Side-chain swaps in a nanobody modelled against a bacterial CRM domain-containing protein

Target, a bacterial CRM domain-containing protein: MTSKQRAYLRSLAMNLTPLFQIGKSSLTPELVTAVTEGFHTHELIKITVLKNCMEDPRKIAEMLAGRTRSEVVQVIGRKIILYRPFKDEPKIILPKS

Starting nanobody: EVQLLESGGGLVQPGGSLRLSCAASGFSFRFSDMSWVRQAPGKGPEWVSGISFNGAKTYYADSVQGRFTISRDNSKNTLYLQMNSLRAEDTAVYYCARLRSAPTSPGRQRHEVFSRGQGTLVTVSS

Folding the sequences together gives this model.
Amino acid sequence: MTSKQRAYLRSLAMNLTPLFQIGKSSLTPELVTAVTEGFHTHELIKITVLKNCMEDPRKIAEMLAGRTRSEVVQVIGRKIILYRPFKDEPKIILPKS
Amino acid sequence: EVQLLESGGGLVQPGGSLRLSCAASGFSFRFSDMSWVRQAPGKGPEWVSGISFNGAKTYYADSVQGRFTISRDNSKNTLYLQMNSLRAEDTAVYYCARLRSAPTSPGRQRHEVFSRGQGTLVTVSS
Repeated sequence: MTSKQRAYLRSLAMNLTPLFQIGKSSLTPELVTAVTEGFHTHELIKITVLKNCMEDPRKIAEMLAGRTRSEVVQVIGRKIILYRPFKDEPKIILPKS
Repeated sequence: EVQLLESGGGLVQPGGSLRLSCAASGFSFRFSDMSWVRQAPGKGPEWVSGISFNGAKTYYADSVQGRFTISRDNSKNTLYLQMNSLRAEDTAVYYCARLRSAPTSPGRQRHEVFSRGQGTLVTVSS
């Protein structure tokens, strides 16, 4: 994913409502399953890492992206943005490199 | 298998009320934006109402604003439409619809019907 494509996805994600919150249990198999299910109806997902979660949001983002086969678009403060296009018909059209 | 089963339709007099239900299975209901769409005899589909996955945002077509209330119960995987002050023009088959959400530009999202049920008939007649 090019830096131009990544910047475009960040702009789209700016006003997204977080679909998930991550609490003190941090990264769990249940969270991985839930986020994978979220990608059935969303290509771009915002997640809030609550203050009671002691894990670094950047570390969580990288591990979660790997397990859900998605890409990290942004980690800013305690927000994580993940991207995974729909297999059948991508709806977000990325700018060409 | 995705299933959406609408119920609660029937014959009602003008000014009456009905409550529609939609039982959902085979997908993550709690992560899906949902809507009601209706189709009157001989007409194309008309969007009626929508609700965000967590229930925090609701939307209504102008024709039903103030008379219809959309709601959901994520613990029961059920979508509802409370219809009050019914009019003859509300006569239609009502469909429960699962949406996909995609941002189209910064701050804007577009919703599209991903799947819908077989519908429940509402007839408003004297």

The site combined target helices, strands and loops, with nonpolar residues such as L12, L19 and F20, polar T41, and charged E37, D88 and K91. Numbering ran sequentially along each chain, without an antibody scheme. All structures and binding outcomes were predicted, and none was measured. Each candidate carried swaps in the binder and was compared with its parent, the best design up to that point.

G107Y replaced a CDR3 glycine that grazed target N15. With this swap, the complex was predicted to be less stable. No reliable binding pose emerged, so the cause was uncertain, although the loop may have needed glycine's small size or backbone freedom.

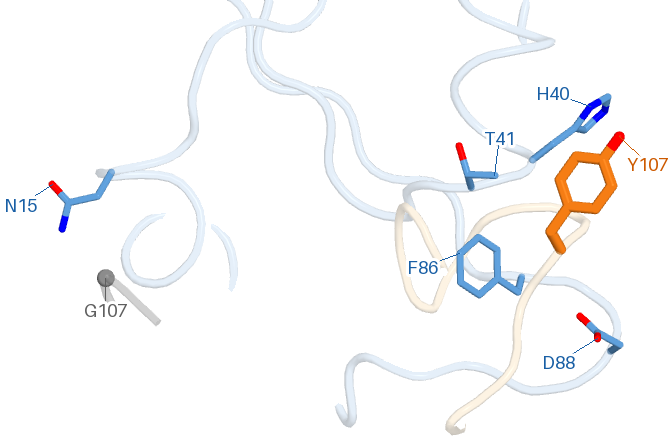
G107Y laid onto the parent's pose, with the old residue gray, the new orange, and target N15, H40, T41, F86 and D88 blue. Only one of the repeated predictions is pictured each time, with dashes for its possible hydrogen bonds; the discussion ignores those that don't recur across predictions.

P106L changed a CDR3 proline that rested on target S11. Predicted affinity roughly held, and the parent was kept. Leucine made no persistent contact, suggesting that the packing on S11 was dispensable.

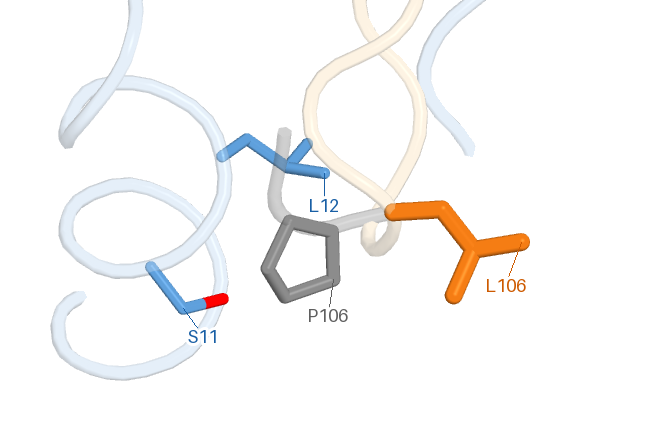
P106L with target S11 and L12.

S32T in CDR1 and G107R in CDR3 replaced residues that lightly touched target T41 and N15, respectively. With both in place, the binder was expected to bind less well. It could not be placed reliably, and neither swap could be blamed alone, though losing G107 had again accompanied a decline.

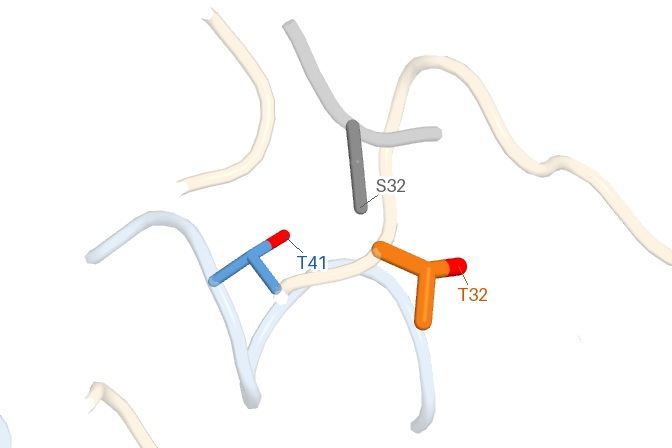
S32T with target T41.

F31Y added a hydroxyl to a CDR1 ring that lay against target L19, F20 and A34. The modelled complex was more stable, and this candidate became the parent. Tyrosine still packed against L19 and F20 but no longer against A34. An aromatic ring presumably suited this nonpolar patch, but the contacts did not explain the gain.

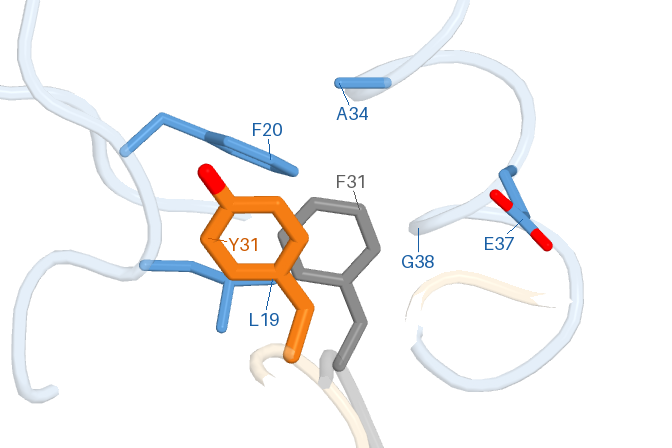
F31Y with target L19, F20, A34, E37 and G38.

S28F replaced a CDR1 serine hydrogen-bonded to target E37, while T104L replaced a CDR3 threonine that skimmed target Y8 and L12. As a result, computed affinity fell sharply. Without a dependable pose, the loss could not be traced to either swap.

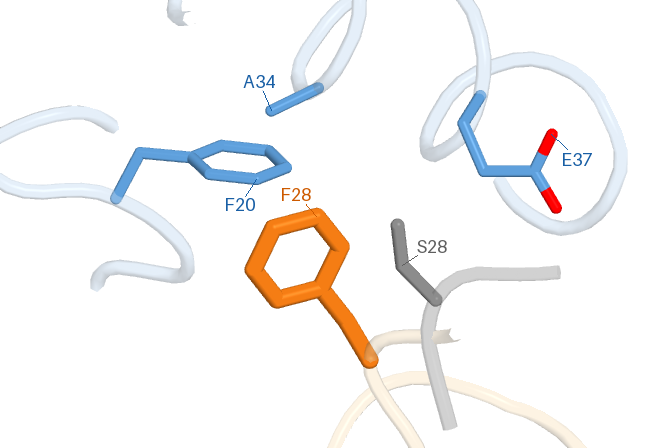
S28F with target F20, A34 and E37.

L99S and G107S altered CDR3 residues in marginal contact with target T41 and N15, respectively. With both serines, the binder was predicted to bind far worse and had no convincing pose. Since neither original residue offered much direct contact, a change in loop shape was a possible cause.

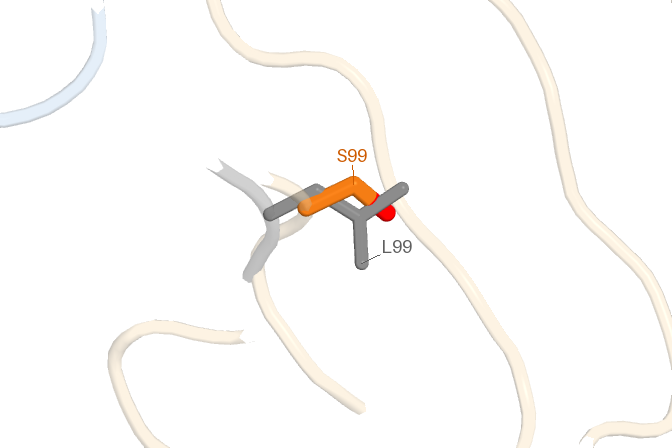
L99S laid onto the parent's pose, with no target residue near enough to draw.

S32N changed a CDR1 serine that had no consistent target contact in the parent. The complex was predicted to be far more stable, and the swap was carried forward with F31Y. Asparagine formed a hydrogen bond to target T41, probably because its amide reached farther than the serine hydroxyl.

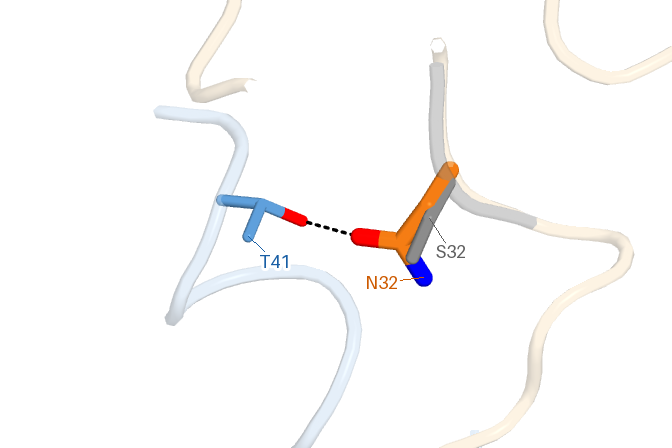
S32N with target T41.

Y31Q exchanged the ring lying on target L19 and F20 for a flexible amide. Modelled affinity decreased greatly. No trustworthy pose was found, and glutamine probably lacked the broad nonpolar face needed to cover those residues.

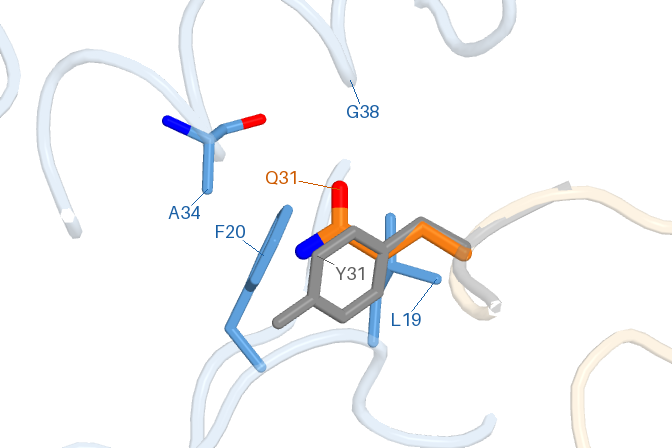
Y31Q laid onto the parent's pose, with target L19, F20, A34 and G38.

Y31S put a small hydroxyl side chain in place of the same ring. With serine there, the binder was expected to bind far worse. The pose was again unresolved, consistent with a need for aromatic packing against target L19 and F20 that a hydroxyl alone could not supply.

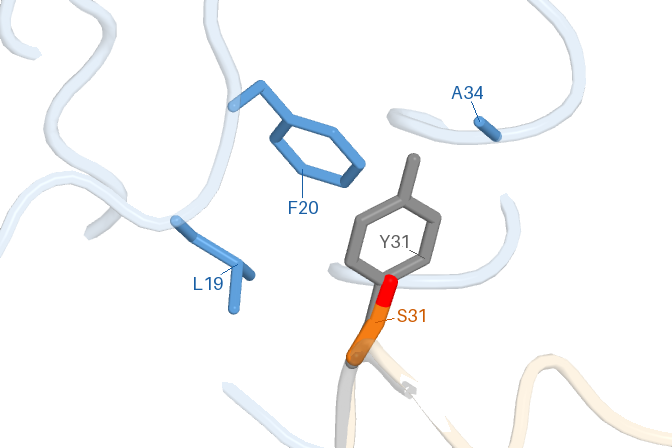
Y31S laid onto the parent's pose, with target L19, F20 and A34.

T104M lengthened the CDR3 residue that brushed target Y8 and L12. The computed complex was far less stable, with no reliable pose. Threonine's short, branched, polar side chain may have supported the loop's shape, which would also fit the earlier loss in the candidate containing T104L.

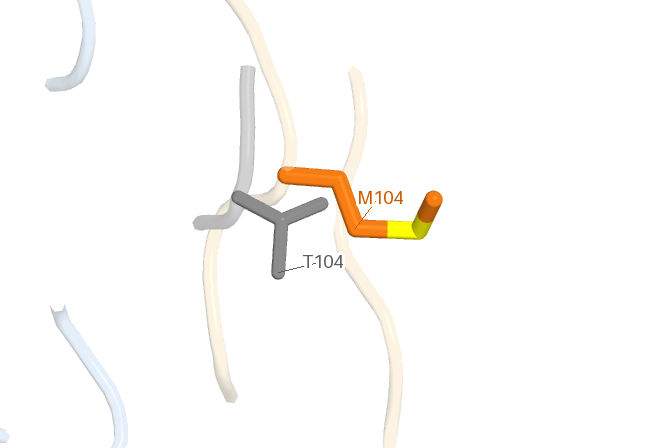
T104M, with no target residue near enough to draw.

N32Q and R100Q came together. Binder N32 had hydrogen-bonded to target T41, while R100 in CDR3 had bonded to the backbone of target H40, packed against T41 and F86, and formed a salt bridge with D88. Predicted affinity dropped steeply, and no pose was dependable. The longer amide at 32, the missing charge at 100, or both could have been responsible.

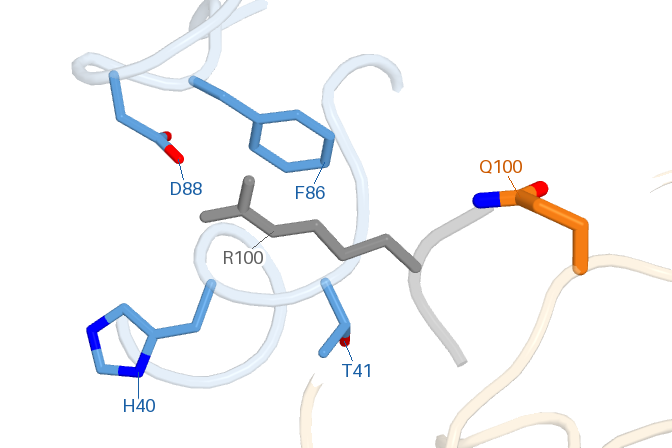
R100Q laid onto the parent's pose, with target H40, T41, F86 and D88.

R98K replaced a CDR3 arginine that formed a salt bridge with target E37. With lysine in place, the binder was modelled to bind far worse and could not be positioned with confidence. Positive charge alone seemed insufficient, perhaps because arginine's reach and flat, hydrogen-bonding guanidinium group were needed.

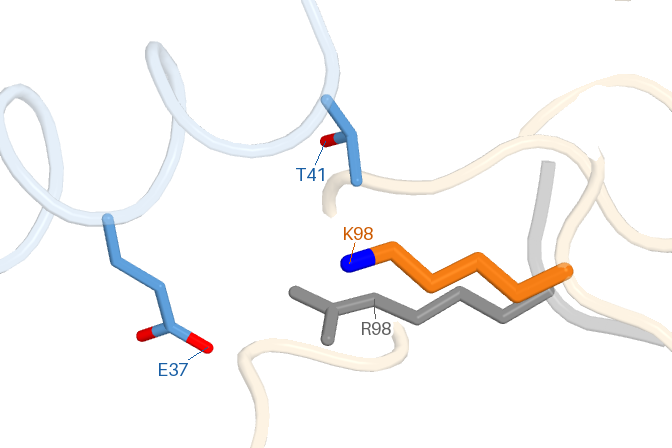
R98K laid onto the parent's pose, with target E37 and T41.

S28Y and A102I replaced the serine hydrogen-bonded to target E37 and a CDR3 alanine that grazed target E43, K91 and I92. The complex was predicted to be far more stable, and both swaps joined the parent. Y28 lay against target T33, A34 and E37, and I102 against K91. Added packing apparently outweighed the lost hydrogen bonding, though neither swap could be credited alone. The acceptance of a ring at 28 also pointed to T104L as the likelier problem when it was paired with S28F.

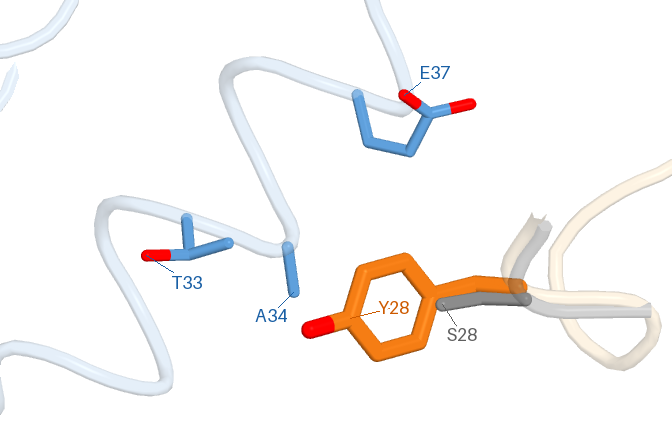
S28Y with target T33, A34 and E37.

S101Y enlarged a CDR3 residue whose backbone hydrogen-bonded to that of target T41. Computed affinity stayed about level, and the parent was retained. Tyrosine kept the bond and packed against target L16 and H42. Elsewhere, binder G107 gained a backbone hydrogen bond to target N15, while binder P103 lost its contact with target L44, so gains and losses may have cancelled.

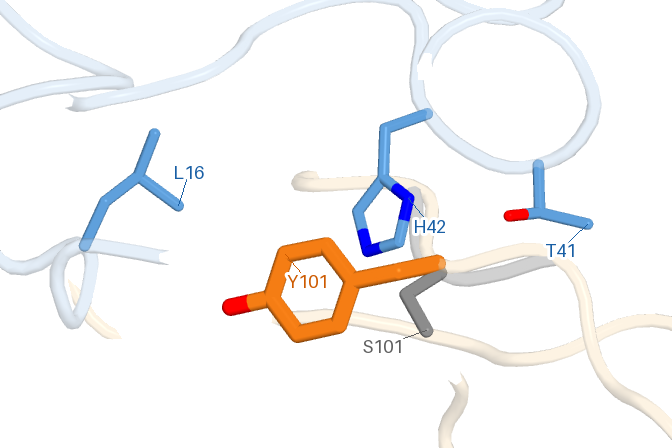
S101Y with target L16, T41 and H42.

S105R introduced a charge where a CDR3 serine skimmed target L12. With arginine in place, the binder was expected to bind about as well, and the parent stood. Arginine also only skimmed L12, suggesting a peripheral position. Binder R100 regained a hydrogen bond to the target H40 backbone, absent in this parent, without evident benefit.

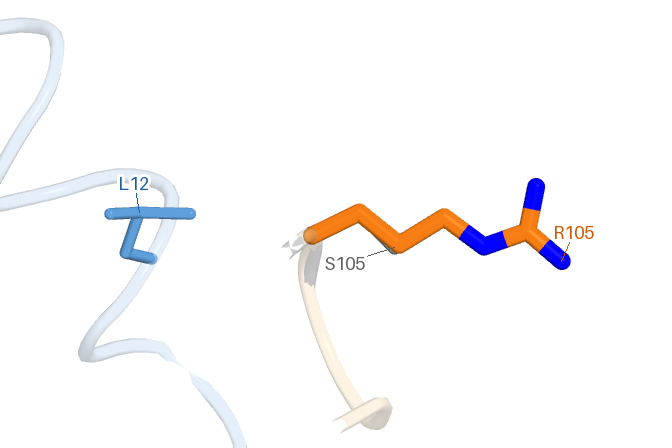
S105R with target L12.

F53W enlarged a CDR2 ring that rested on target T17 and L19. The modelled complex was about as stable as before, and the swap was not adopted. Tryptophan kept those contacts and reached target P18, but phenylalanine probably already covered the useful surface.

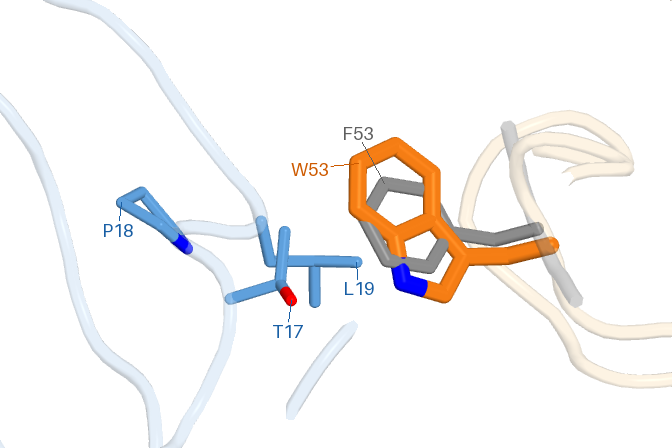
F53W with target T17, P18 and L19.

I102Y replaced the isoleucine packed against target K91. Predicted affinity was little changed, leaving the parent in place. Tyrosine touched target F86, K91 and I92, and binder R100 again bonded to the target H40 backbone. Either bulky side chain seemed adequate here.

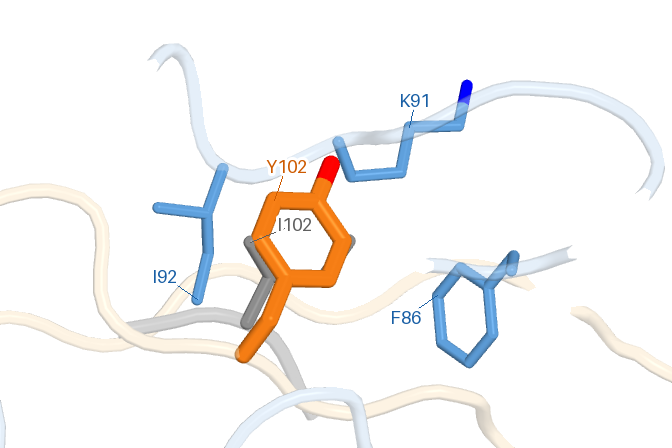
I102Y with target F86, K91 and I92.

S101G removed the side chain from the residue paired backbone to backbone with target T41. With glycine there, the binder was predicted to bind far worse, and no credible pose emerged. Because serine and tyrosine both supported the bond, glycine may have left the loop too flexible to hold it.

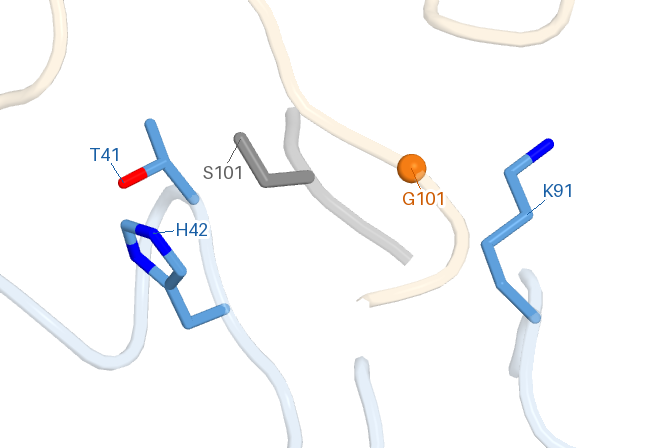
S101G with target T41, H42 and K91.

The best design overall carried S28Y, F31Y, S32N and A102I. It was predicted to bind far better than the starting nanobody, and its interface was modelled with confidence.

Final nanobody: EVQLLESGGGLVQPGGSLRLSCAASGFYFRYNDMSWVRQAPGKGPEWVSGISFNGAKTYYADSVQGRFTISRDNSKNTLYLQMNSLRAEDTAVYYCARLRSIPTSPGRQRHEVFSRGQGTLVTVSS

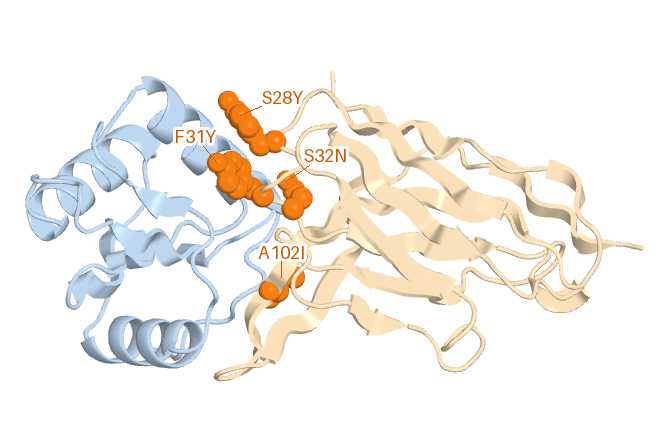
The whole final complex, with the target pale blue, the binder pale orange, and side chains that differ from the start as orange spheres.

Taken together, the predictions favored aromatic packing from CDR1 and CDR2 alongside closely fitted polar contacts. This meant tyrosine at binder position 28 against the target helix bearing T33, A34 and E37, tyrosine at 31 over target L19 and F20, and phenylalanine or tryptophan at 53 against target T17 and L19. Asparagine at 32, hydrogen-bonded to target T41, gave the largest predicted gain attributable to a single swap.

In CDR3, the predictions favored arginines at 98 and 100, paired with target E37 and D88, a residue at 101 that held the backbone bond to target T41, and isoleucine or tyrosine at 102 against target K91. Binder P103 on target L12, L44 and I92, binder E112 paired with target K91, and binder F114 on target T41 completed the interface but were never varied. The predictions argued against glutamine or serine at 31, lysine at 98, glycine at 101, and longer nonpolar residues at 104. Every candidate that replaced G107 also fared worse, as did those carrying S32T, N32Q, L99S or R100Q, although these four were seen only in pairs. Extra bulk at 53, 101, 105 or 106 was tolerated but brought no predicted benefit.